# Designing a minibinder against ribosomal silencing factor RsfS

The binder covers a mixed surface on RsfS from Chlamydiota. Strands present aromatic and aliphatic side chains, bordered by a serine-rich loop and short helical stretches bearing leucines and charged residues. The 71-residue minibinder lays its first two helices and their connecting loop across this patch.

Target sequence: MSNRDLNYLNLIAQAIFDKKGYNILALDVRGLSSITDYVVIAEGSVDRHVMALARCIEEELRKRDLKPLYREGGKVGDWVVLDYGFVMVHLFQPGVREKYCLEELWQEAKIVDLSIQV

Starting binder sequence: MSEERRRSEDLIVFLKRLEEIVQKVKSNGDNNPQFIAFLKYFAARLRREAKNDEEAMKLLEKVEKAIEELA

Here is the predicted structure of the unmutated complex.
Amino acid sequence: MSNRDLNYLNLIAQAIFDKKGYNILALDVRGLSSITDYVVIAEGSVDRHVMALARCIEEELRKRDLKPLYREGGKVGDWVVLDYGFVMVHLFQPGVREKYCLEELWQEAKIVDLSIQV
Amino acid sequence: MSEERRRSEDLIVFLKRLEEIVQKVKSNGDNNPQFIAFLKYFAARLRREAKNDEEAMKLLEKVEKAIEELA
Repeated sequence: MSNRDLNYLNLIAQAIFDKKGYNILALDVRGLSSITDYVVIAEGSVDRHVMALARCIEEELRKRDLKPLYREGGKVGDWVVLDYGFVMVHLFQPGVREKYCLEELWQEAKIVDLSIQV
Repeated sequence: MSEERRRSEDLIVFLKRLEEIVQKVKSNGDNNPQFIAFLKYFAARLRREAKNDEEAMKLLEKVEKAIEELA
């Protein structure tokens, strides 16, 4: 994993943490499929919180001239996906993460050691 | 095993897991249109990877059919 990739993963995780998102997990999925290189999963407590987490991520990455290739879910806010190509970010309300079980797609993934400033 | 064959086997496992998720969504009766749209997007992304692998392509087509049945 490059230092550039890790820096972006840390920026995403920091944005989530600063906005009080929780259960933040980053997965290295290179070699499991070619869809993306990394997956970030996190939770917000309610629909508006999940949407706020998504906006914070988008604002931080826009400062680096990055826009999502695809986004979905923001109208309801129980789940939001932001696909940047090299990383796919999934944000959930509690309970919804278990309902969809998306992390089961990447059971063999290595967990990325994130550096979040507390 | 060669790296190409290992990637094909990993893709087959990935597609089987995706089918299981689709079947779970179907059995729950929870048809969130936004999540279904994502599943279609995700399957379209996988098609590029599967297109030269006959076994993967057959499984992807099964997944795509299952997704259409949700709609």

All structures and effects on binding are computed estimates, untested by experiment. Each step mutates the parent sequence, meaning the best design so far, and is compared with it. Mutations are always in the binder, and the target's residues are identified as such.

Step 1. The mutations p.Gln34Phe and p.Phe42Tyr alter helix 2, where Gln34 meets target Glu72 and Gly73, and Phe42 meets target Ile35, Met88, Leu105 and Trp106. The variant is predicted to bind worse. Phe34 reaches further, to target Lys75, Val76 and Trp79, but Tyr42 keeps only target Ile35. Its hydroxyl may suit that greasy patch poorly, though neither mutation is tested alone.

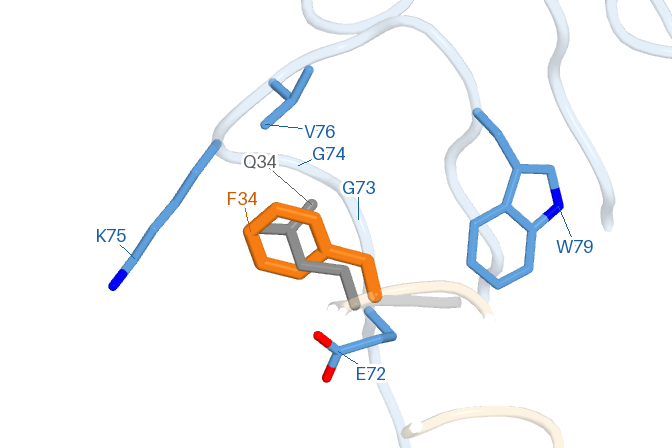
Binder p.Gln34Phe (old side chain gray, new orange) is shown with target Glu72, Val76 and Trp79 in blue. In every panel, a dashed line is a polar contact in that particular model; the discussion ignores those that don't recur across predictions.

Step 2. Here p.Ile21Tyr, p.Gln34Val and p.Glu49Gln come together. Ile21 lies against target Leu102 and Leu105, Gln34 against target Glu72 and Gly73, and Glu49 hydrogen-bonds to target Ser34. The combination is predicted to boost binding and becomes the parent sequence. Tyr21 keeps the leucines and hydrogen-bonds to the backbone of target Tyr100, Val34 touches target Glu72 and Trp79, and Gln49 rests on target Ser34. The new bond and nonpolar packing may both help.

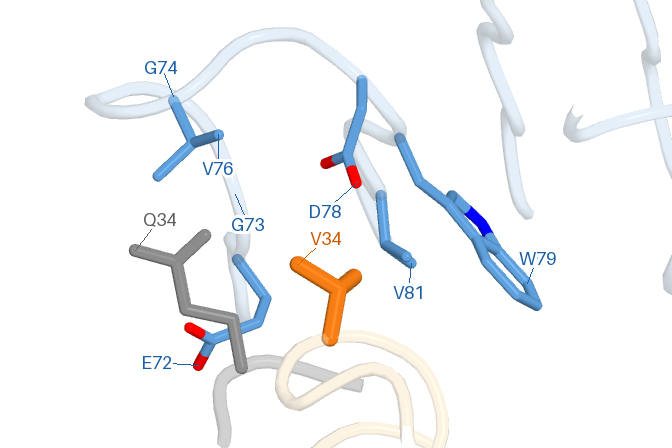
Binder p.Gln34Val appears beside target Glu72 and Trp79.

Step 3. The set p.Tyr21Phe, p.Val25Asn and p.Phe35Leu changes residues that all touch target Tyr100, with Phe35 also meeting target Trp79. Predicted binding is about the same, and the parent sequence stays. Phe21 loses the hydrogen bond, but each new residue keeps its packing partners, suggesting that the hydroxyl at position 21 is dispensable.

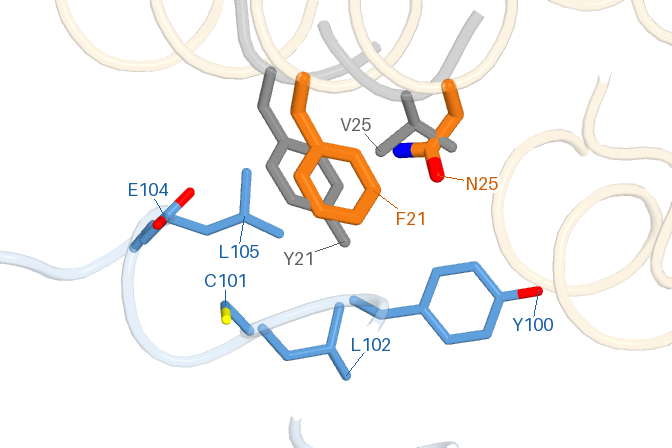
Binder p.Tyr21Phe and p.Val25Asn are drawn with target Tyr100, Leu102 and Leu105.

Step 4. Next come p.Phe38Trp and p.Phe42Leu. In this parent sequence, Phe38 sits on target Val81, Met88 and His90, and Phe42 on target Ile35. The design is predicted to bind better, so both mutations carry forward. Trp38 adds target Trp79 and Leu102, plus a backbone hydrogen bond to target Tyr70, while Leu42 retains target Ile35. The larger indole ring probably covers the hydrophobic strand surface more fully, perhaps helped by a smaller neighbor.

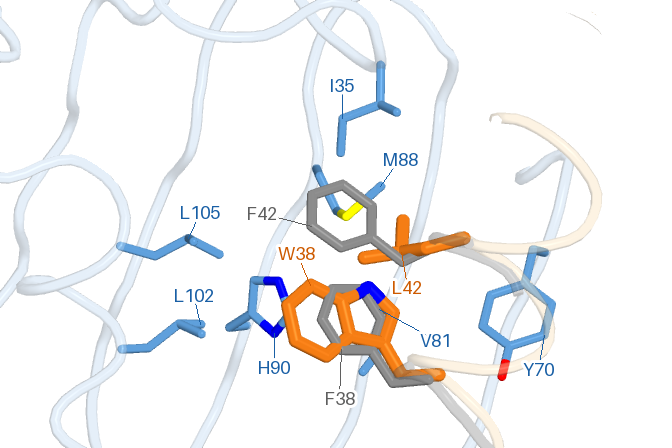
Binder p.Phe38Trp and p.Phe42Leu face target Ile35, Val81, Met88 and His90.

Step 5. This step combines p.Phe14Leu, p.Asp30Trp, p.Trp38Ser and p.Arg45Leu. Phe14 touches target Ser33, Ile35, Leu105 and Trp106, Trp38 covers the strands, and Asp30 and Arg45 form salt bridges with target Lys99 and Asp83, respectively. By the model, the variant is far less likely to bind. It cannot be placed reliably on the target, plausibly because a central ring and the charge pairs disappear together.

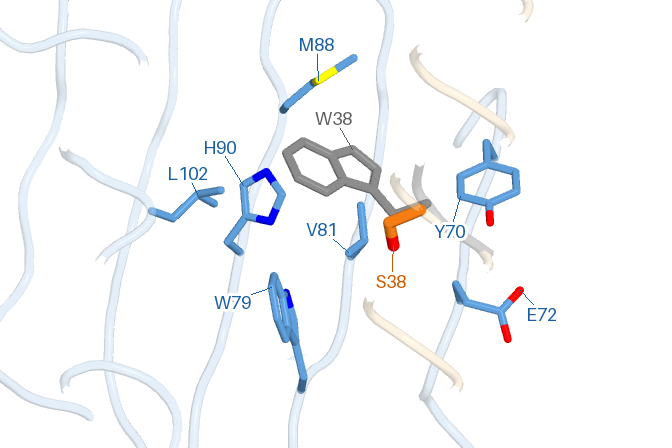
Binder p.Trp38Ser is shown among target Trp79, Val81, Met88 and His90.

Step 6. The pair p.Tyr21Asp and p.Gln49Gly replaces the ring on target Tyr100, Leu102 and Leu105 and a glutamine that now hydrogen-bonds to target Ser34. It is predicted to diminish binding sharply. Asp21 only grazes its neighbors, and Gly49 has no lasting contact. A short, charged side chain probably covers leucines poorly, and glycine may also loosen helix 2.

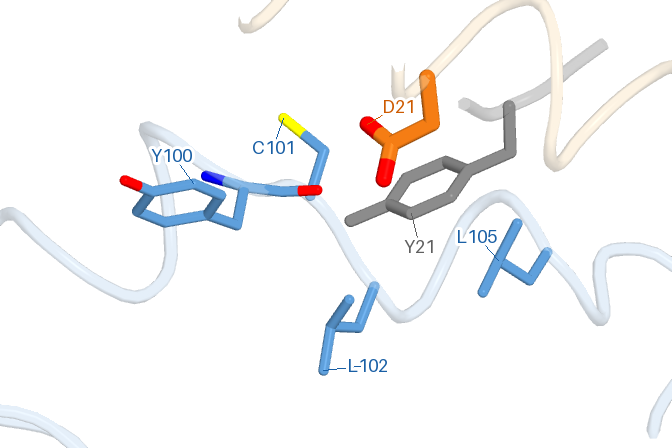
Binder p.Tyr21Asp appears with target Tyr100, Leu102 and Leu105.

Step 7. With p.Phe14Ser and p.Arg45Gln, the changes fall on the ring beside target Leu105 and Trp106 and the arginine that engages target Ile35 and Asp83. The model expects little change in binding, and the parent sequence is retained. Ser14 touches only target Ser33, and Gln45 disengages. New contacts may compensate: binder Val13 and Arg17 reach target Leu32, and binder Asp10 reaches target Ser34.

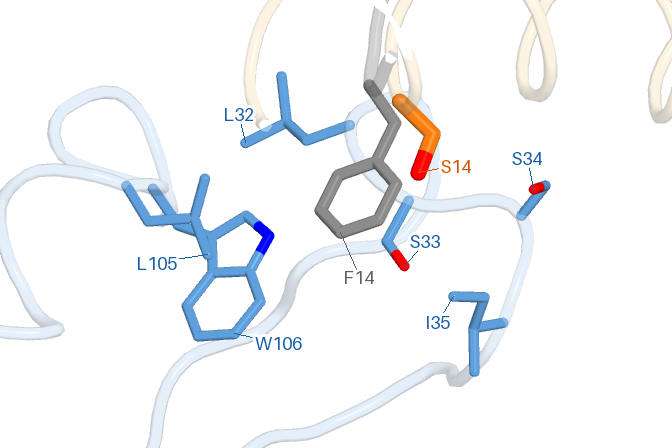
Binder p.Phe14Ser is drawn near target Ser33, Ile35 and Trp106.

Step 8. The mutations are p.Asp10Tyr, p.Lys24His, p.Val34Leu and p.Leu42Tyr. Asp10 touches target Gly31, Lys24 pairs with target Glu104, Val34 meets target Glu72 and Trp79, and Leu42 meets target Ile35. This design is predicted to bind worse. His24 and Tyr42 gain hydrogen bonds to the target's Lys99 backbone and Ser33, respectively, but the salt bridge goes and Leu34 leaves target Trp79. Those losses may outweigh the new bonds.

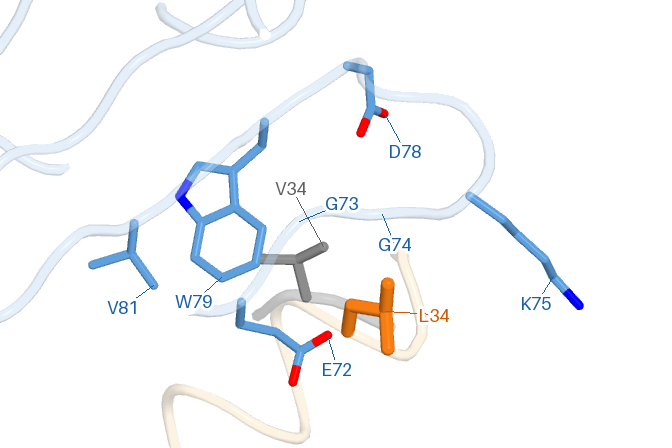
Binder p.Val34Leu is shown with target Glu72, Gly74 and Trp79.

Step 9. Both p.Leu11Val and p.Gln49Met alter residues touching target Ser34, to which Gln49 also hydrogen-bonds. The variant is about as likely to bind, by the model, and is not adopted. Val11 scarcely reaches the serine, and Met49 rests on it without hydrogen bonding. Such bonds may be worth little here, since water can make them too.

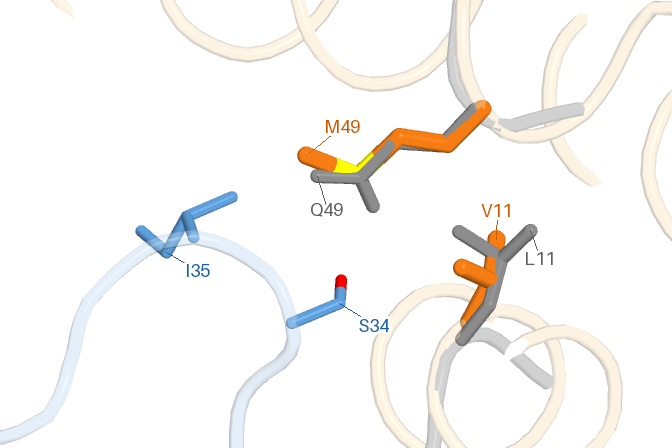
Binder p.Gln49Met and p.Leu11Val appear beside target Ser34 and Ile35.

Step 10. This variant carries p.Leu11Met, p.Arg17Gln, p.Val34Arg and p.Leu42Ile. Leu11 and Leu42 touch target Ser34 and Ile35, respectively, Arg17 pairs with target Glu108, and Val34 meets target Glu72 and Trp79. It is predicted to bind far worse. Arg34 gains a salt bridge to target Asp78 and Ile42 adds target Met88, but Met11 and Gln17 hardly touch the target. Losing the Arg17 charge pair and binder Trp38's backbone hydrogen bond may contribute.

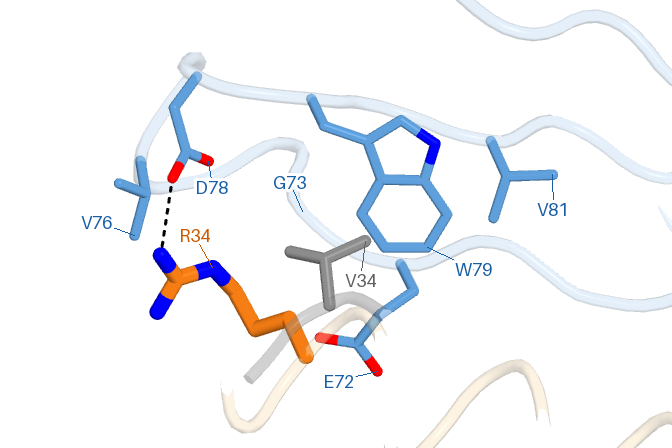
Binder p.Val34Arg is drawn with target Glu72, Asp78 and Trp79.

Step 11. The mutations p.Phe14Tyr, p.Tyr21Leu, p.Phe35Ala and p.Tyr41Gly all replace aromatic residues. Phe14 and Tyr21 share target Leu105, Phe35 meets target Trp79 and Tyr100, and Tyr41 lies on target Tyr70 and hydrogen-bonds to target Asp83. Binding is predicted to diminish greatly. No dependable binding arrangement emerges, probably reflecting the loss of so much ring surface and perhaps a helix weakened by glycine.

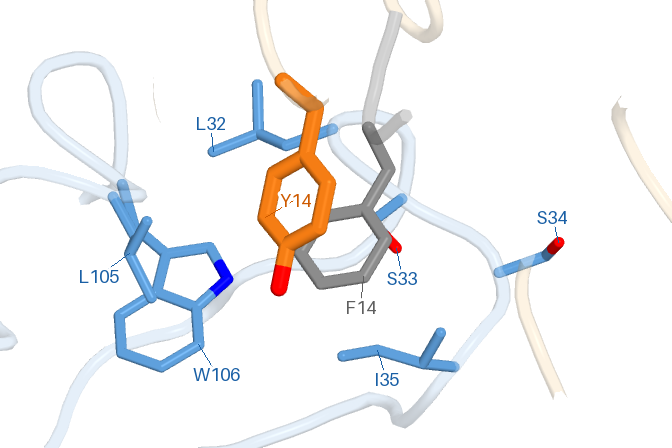
Binder p.Phe14Tyr is shown near target Ile35, Leu105 and Trp106.

Step 12. Helix 2 receives p.Val34Leu, p.Phe35Ile, p.Leu46Phe and p.Gln49Glu. Val34 and Phe35 share target Trp79, Leu46 touches target Ile35, and Gln49 bonds to target Ser34. The model makes this design much less likely to bind. The new residues keep most of their partners, while binder Leu11, Phe14 and Leu18 lose some packing. Helix 1 may shift, but the contacts do not explain so large a drop.

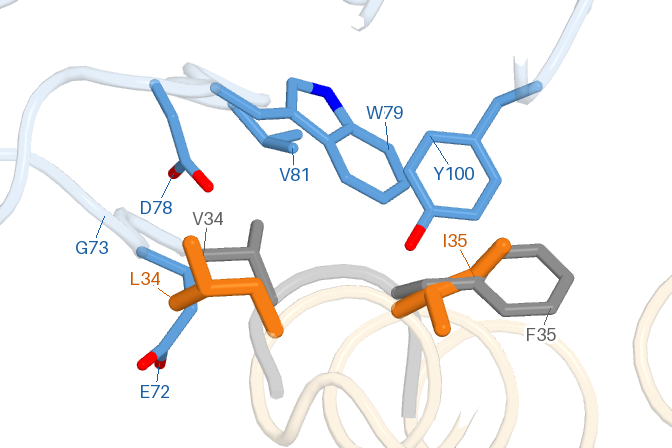
Binder p.Val34Leu and p.Phe35Ile appear with target Glu72, Trp79 and Tyr100.

Step 13. Here p.Phe14Ser joins the loop mutations p.Asp30His and p.Asn32Asp. Phe14 lies by target Leu105 and Trp106, Asp30 pairs with target Lys99, and Asn32 hydrogen-bonds to target Asp78 and Tyr100. The result is predicted to bind worse. Ser14 keeps only target Ser33, and Asp32 takes over the salt bridge but sits near negatively charged target Asp78. Since Ser14 is tolerated in step 7, the cost seems to depend on the combination.

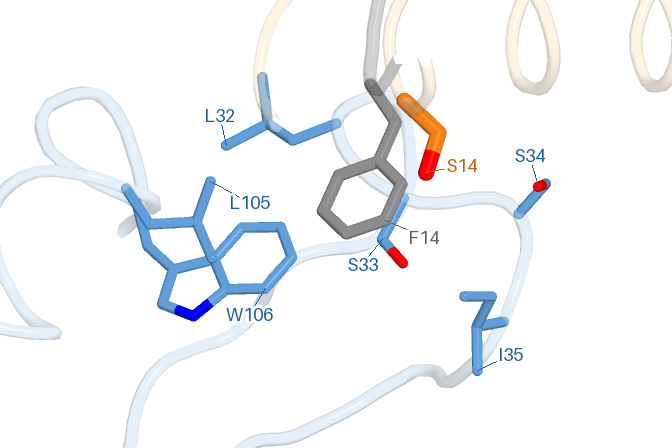
Binder p.Phe14Ser is drawn beside target Leu32, Ser33 and Leu105.

Step 14. This step makes p.Phe14Tyr, p.Phe35Leu, p.Ala37Glu and p.Arg45Tyr. Phe14 reaches target Leu105 and Trp106, Phe35 target Trp79 and Tyr100, and Ala37 target Tyr70 and Glu72, while Arg45 pairs with target Asp83. Together they are predicted to diminish binding. Leu35 keeps its partners, but Tyr14 leaves target Leu105 and Trp106, Tyr45 lacks the salt bridge, and Glu37 adjoins target Glu72. A more negative helix probably suits these acidic strands poorly.

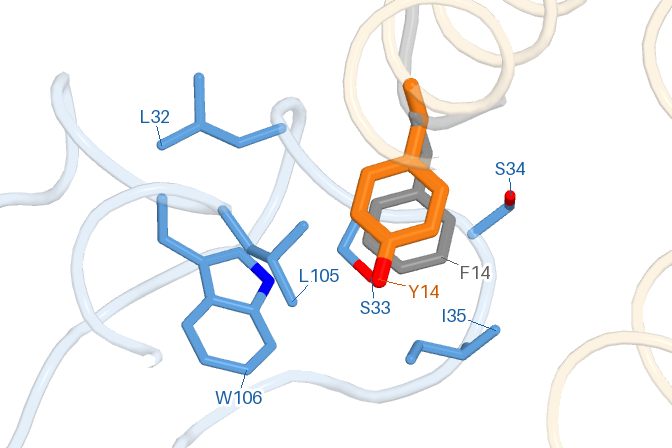
Binder p.Phe14Tyr appears among target Ser33, Ile35 and Leu105.

Step 15. The mutations p.Arg17Lys, p.Asp30Leu and p.Val34Met replace the salt-bridge partners of target Glu108 and Lys99 and the valine on target Glu72 and Trp79. Binding becomes less likely, by the model. Lys17 merely brushes target Leu105, Leu30 packs without pairing charges, and Met34 trades target Trp79 for Gly73. The lost salt bridges may matter, and lysine seems to lack arginine's reach here.

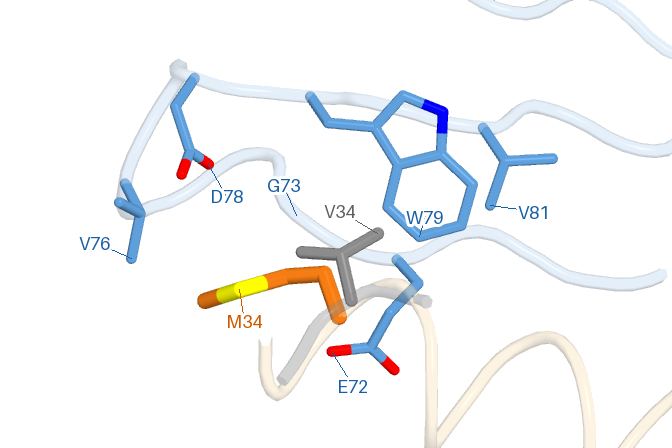
Binder p.Val34Met is shown with target Glu72, Gly73 and Trp79.

Step 16. The pair p.Tyr21Gly and p.Arg45Leu changes the ring on target Tyr100, Leu102 and Leu105 and the arginine bonded to target Ile35 and Asp83. The variant is predicted to bind worse. Gly21 loses contact, and Leu45 keeps only its packing against target Ile35. Because step 7 tolerates losing Arg45, the missing ring is the likelier cause.

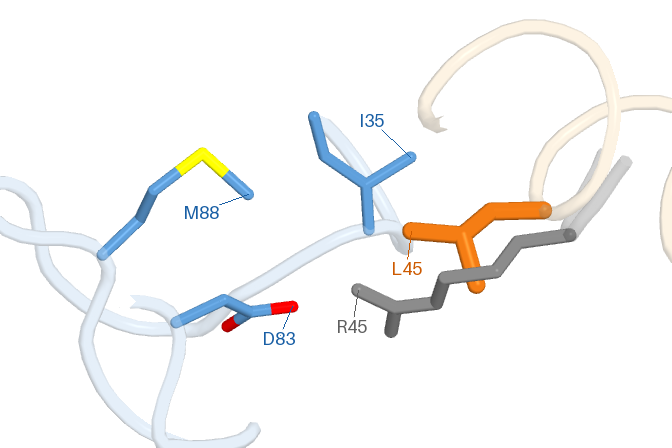
Binder p.Arg45Leu is drawn with target Ile35, Asp83 and Met88.

Step 17. Now p.Asp10Ile and p.Ala44Arg accompany p.Asp30His and p.Asn32Asp. Asp10 touches target Gly31, Ala44 has no persistent partner, Asp30 pairs with target Lys99, and Asn32 bonds to target Asp78 and Tyr100. The design is predicted to bind better and becomes the parent sequence. Ile10 spreads over target Gly31, Ser33 and Ser34. His30 rests on target Lys99 and Tyr100, to which Asp32 adds a salt bridge and a hydrogen bond, respectively. Step 13 has the same loop, so the difference probably lies in keeping Phe14, adding Ile10, or an indirect effect of Arg44, which makes no stable contact.

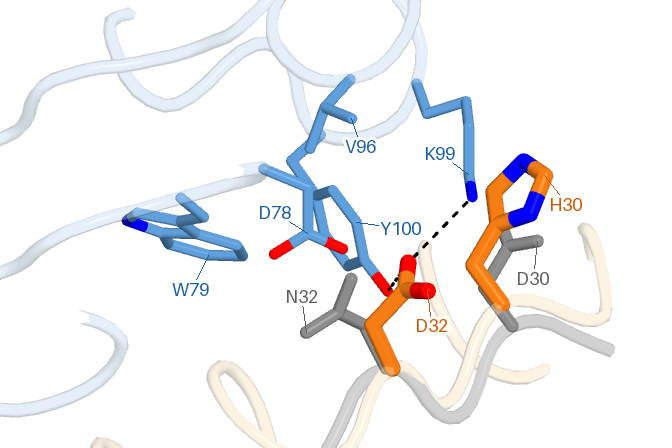
Binder p.Asn32Asp and p.Asp30His appear beside target Asp78, Lys99 and Tyr100.

Step 18. The mutations p.Val25Met and p.Glu64Gln affect a valine on target Tyr100 and a helix 3 glutamate outside the interface. Predicted binding is essentially unchanged, and neither is kept. Met25 touches the same tyrosine, while binder Phe14 and Leu18 slip off target Leu105. The longer side chain apparently offers no net benefit.

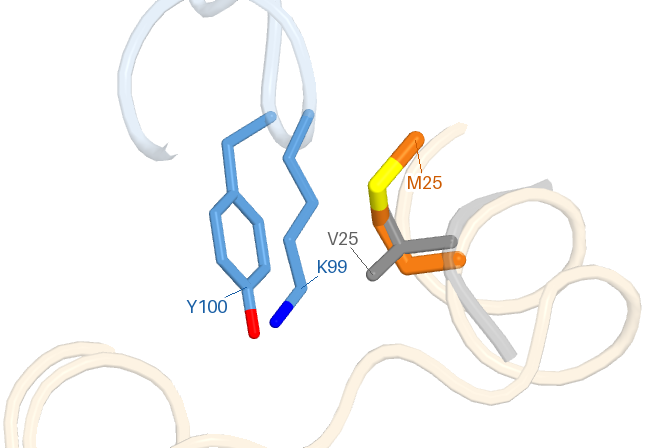
Binder p.Val25Met is shown near target Lys99 and Tyr100.

Step 19. This step combines p.Arg6Gln, p.Leu18Tyr, p.Tyr21Ile and p.Phe35Leu. Arg6 has no regular target partner, Leu18 and Tyr21 share target Leu105, and Phe35 meets target Trp79 and Tyr100. The variant is predicted to bind far worse, and the model finds no trustworthy placement for it. Ile21 occurs in the starting design and Leu35 is tolerated in step 3, so crowding by Tyr18 or the joint loss of rings may be responsible.

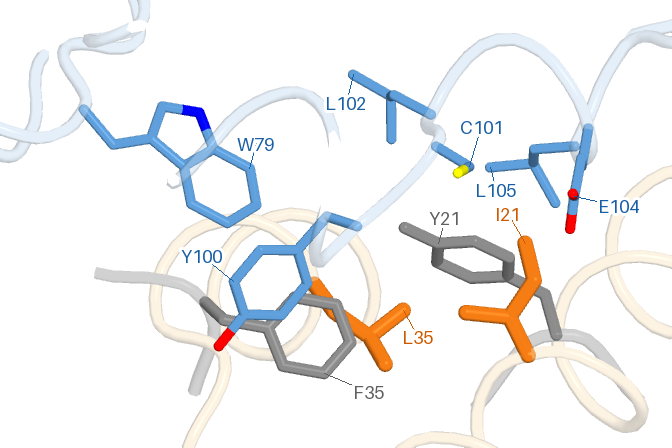
Binder p.Tyr21Ile and p.Phe35Leu, overlaid on the parent's pose, appear with target Trp79, Tyr100 and Leu105.

The best design comes from step 17 and is predicted to bind far better than the start. It carries p.Ile21Tyr, p.Gln34Val and p.Glu49Gln from step 2, p.Phe38Trp and p.Phe42Leu from step 4, and p.Asp10Ile, p.Asp30His, p.Asn32Asp and p.Ala44Arg from step 17.

Final binder sequence: MSEERRRSEILIVFLKRLEEYVQKVKSNGHNDPVFIAWLKYLARRLRRQAKNDEEAMKLLEKVEKAIEELA

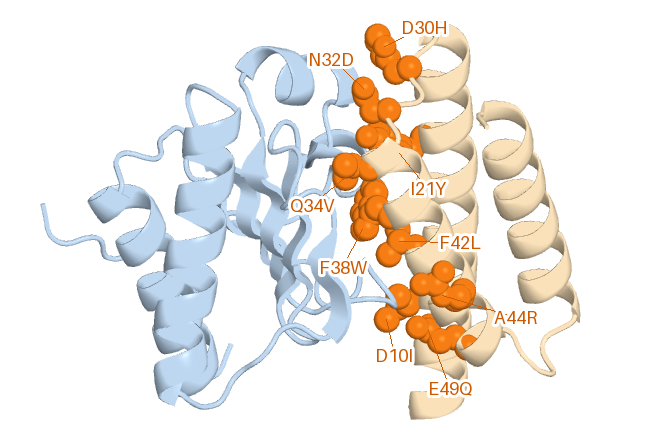
The final complex shows the target in pale blue and the binder in pale orange, with side chains that differ from the start as orange spheres.

Every step changes several residues, so the preferences of individual positions are inferences. The predictions favor an aromatic center: binder Trp38 over target Trp79, Val81, Met88 and His90, and tyrosine or phenylalanine at position 21 against target Tyr100, Leu102 and Leu105. Binder Phe14, Phe35 and Tyr41 extend this surface, though the first two can be replaced in some combinations. Around the rings, the favored designs use modest aliphatic side chains at positions 10, 18, 34 and 42.

At the rim, the predictions favor complementary charges: binder Arg17 with target Glu108, binder Lys24 with target Glu104, and an aspartate at binder position 30 or 32 with target Lys99. The pairing of binder Arg45 with target Asp83 seems less essential, and positions 25 and 49 tolerate some variety. The model disfavors combinations that strip several rings, put aspartate or glycine at 21, place tyrosine at 42, use anything larger than valine at 34, or set an acid at 37 beside target Glu72.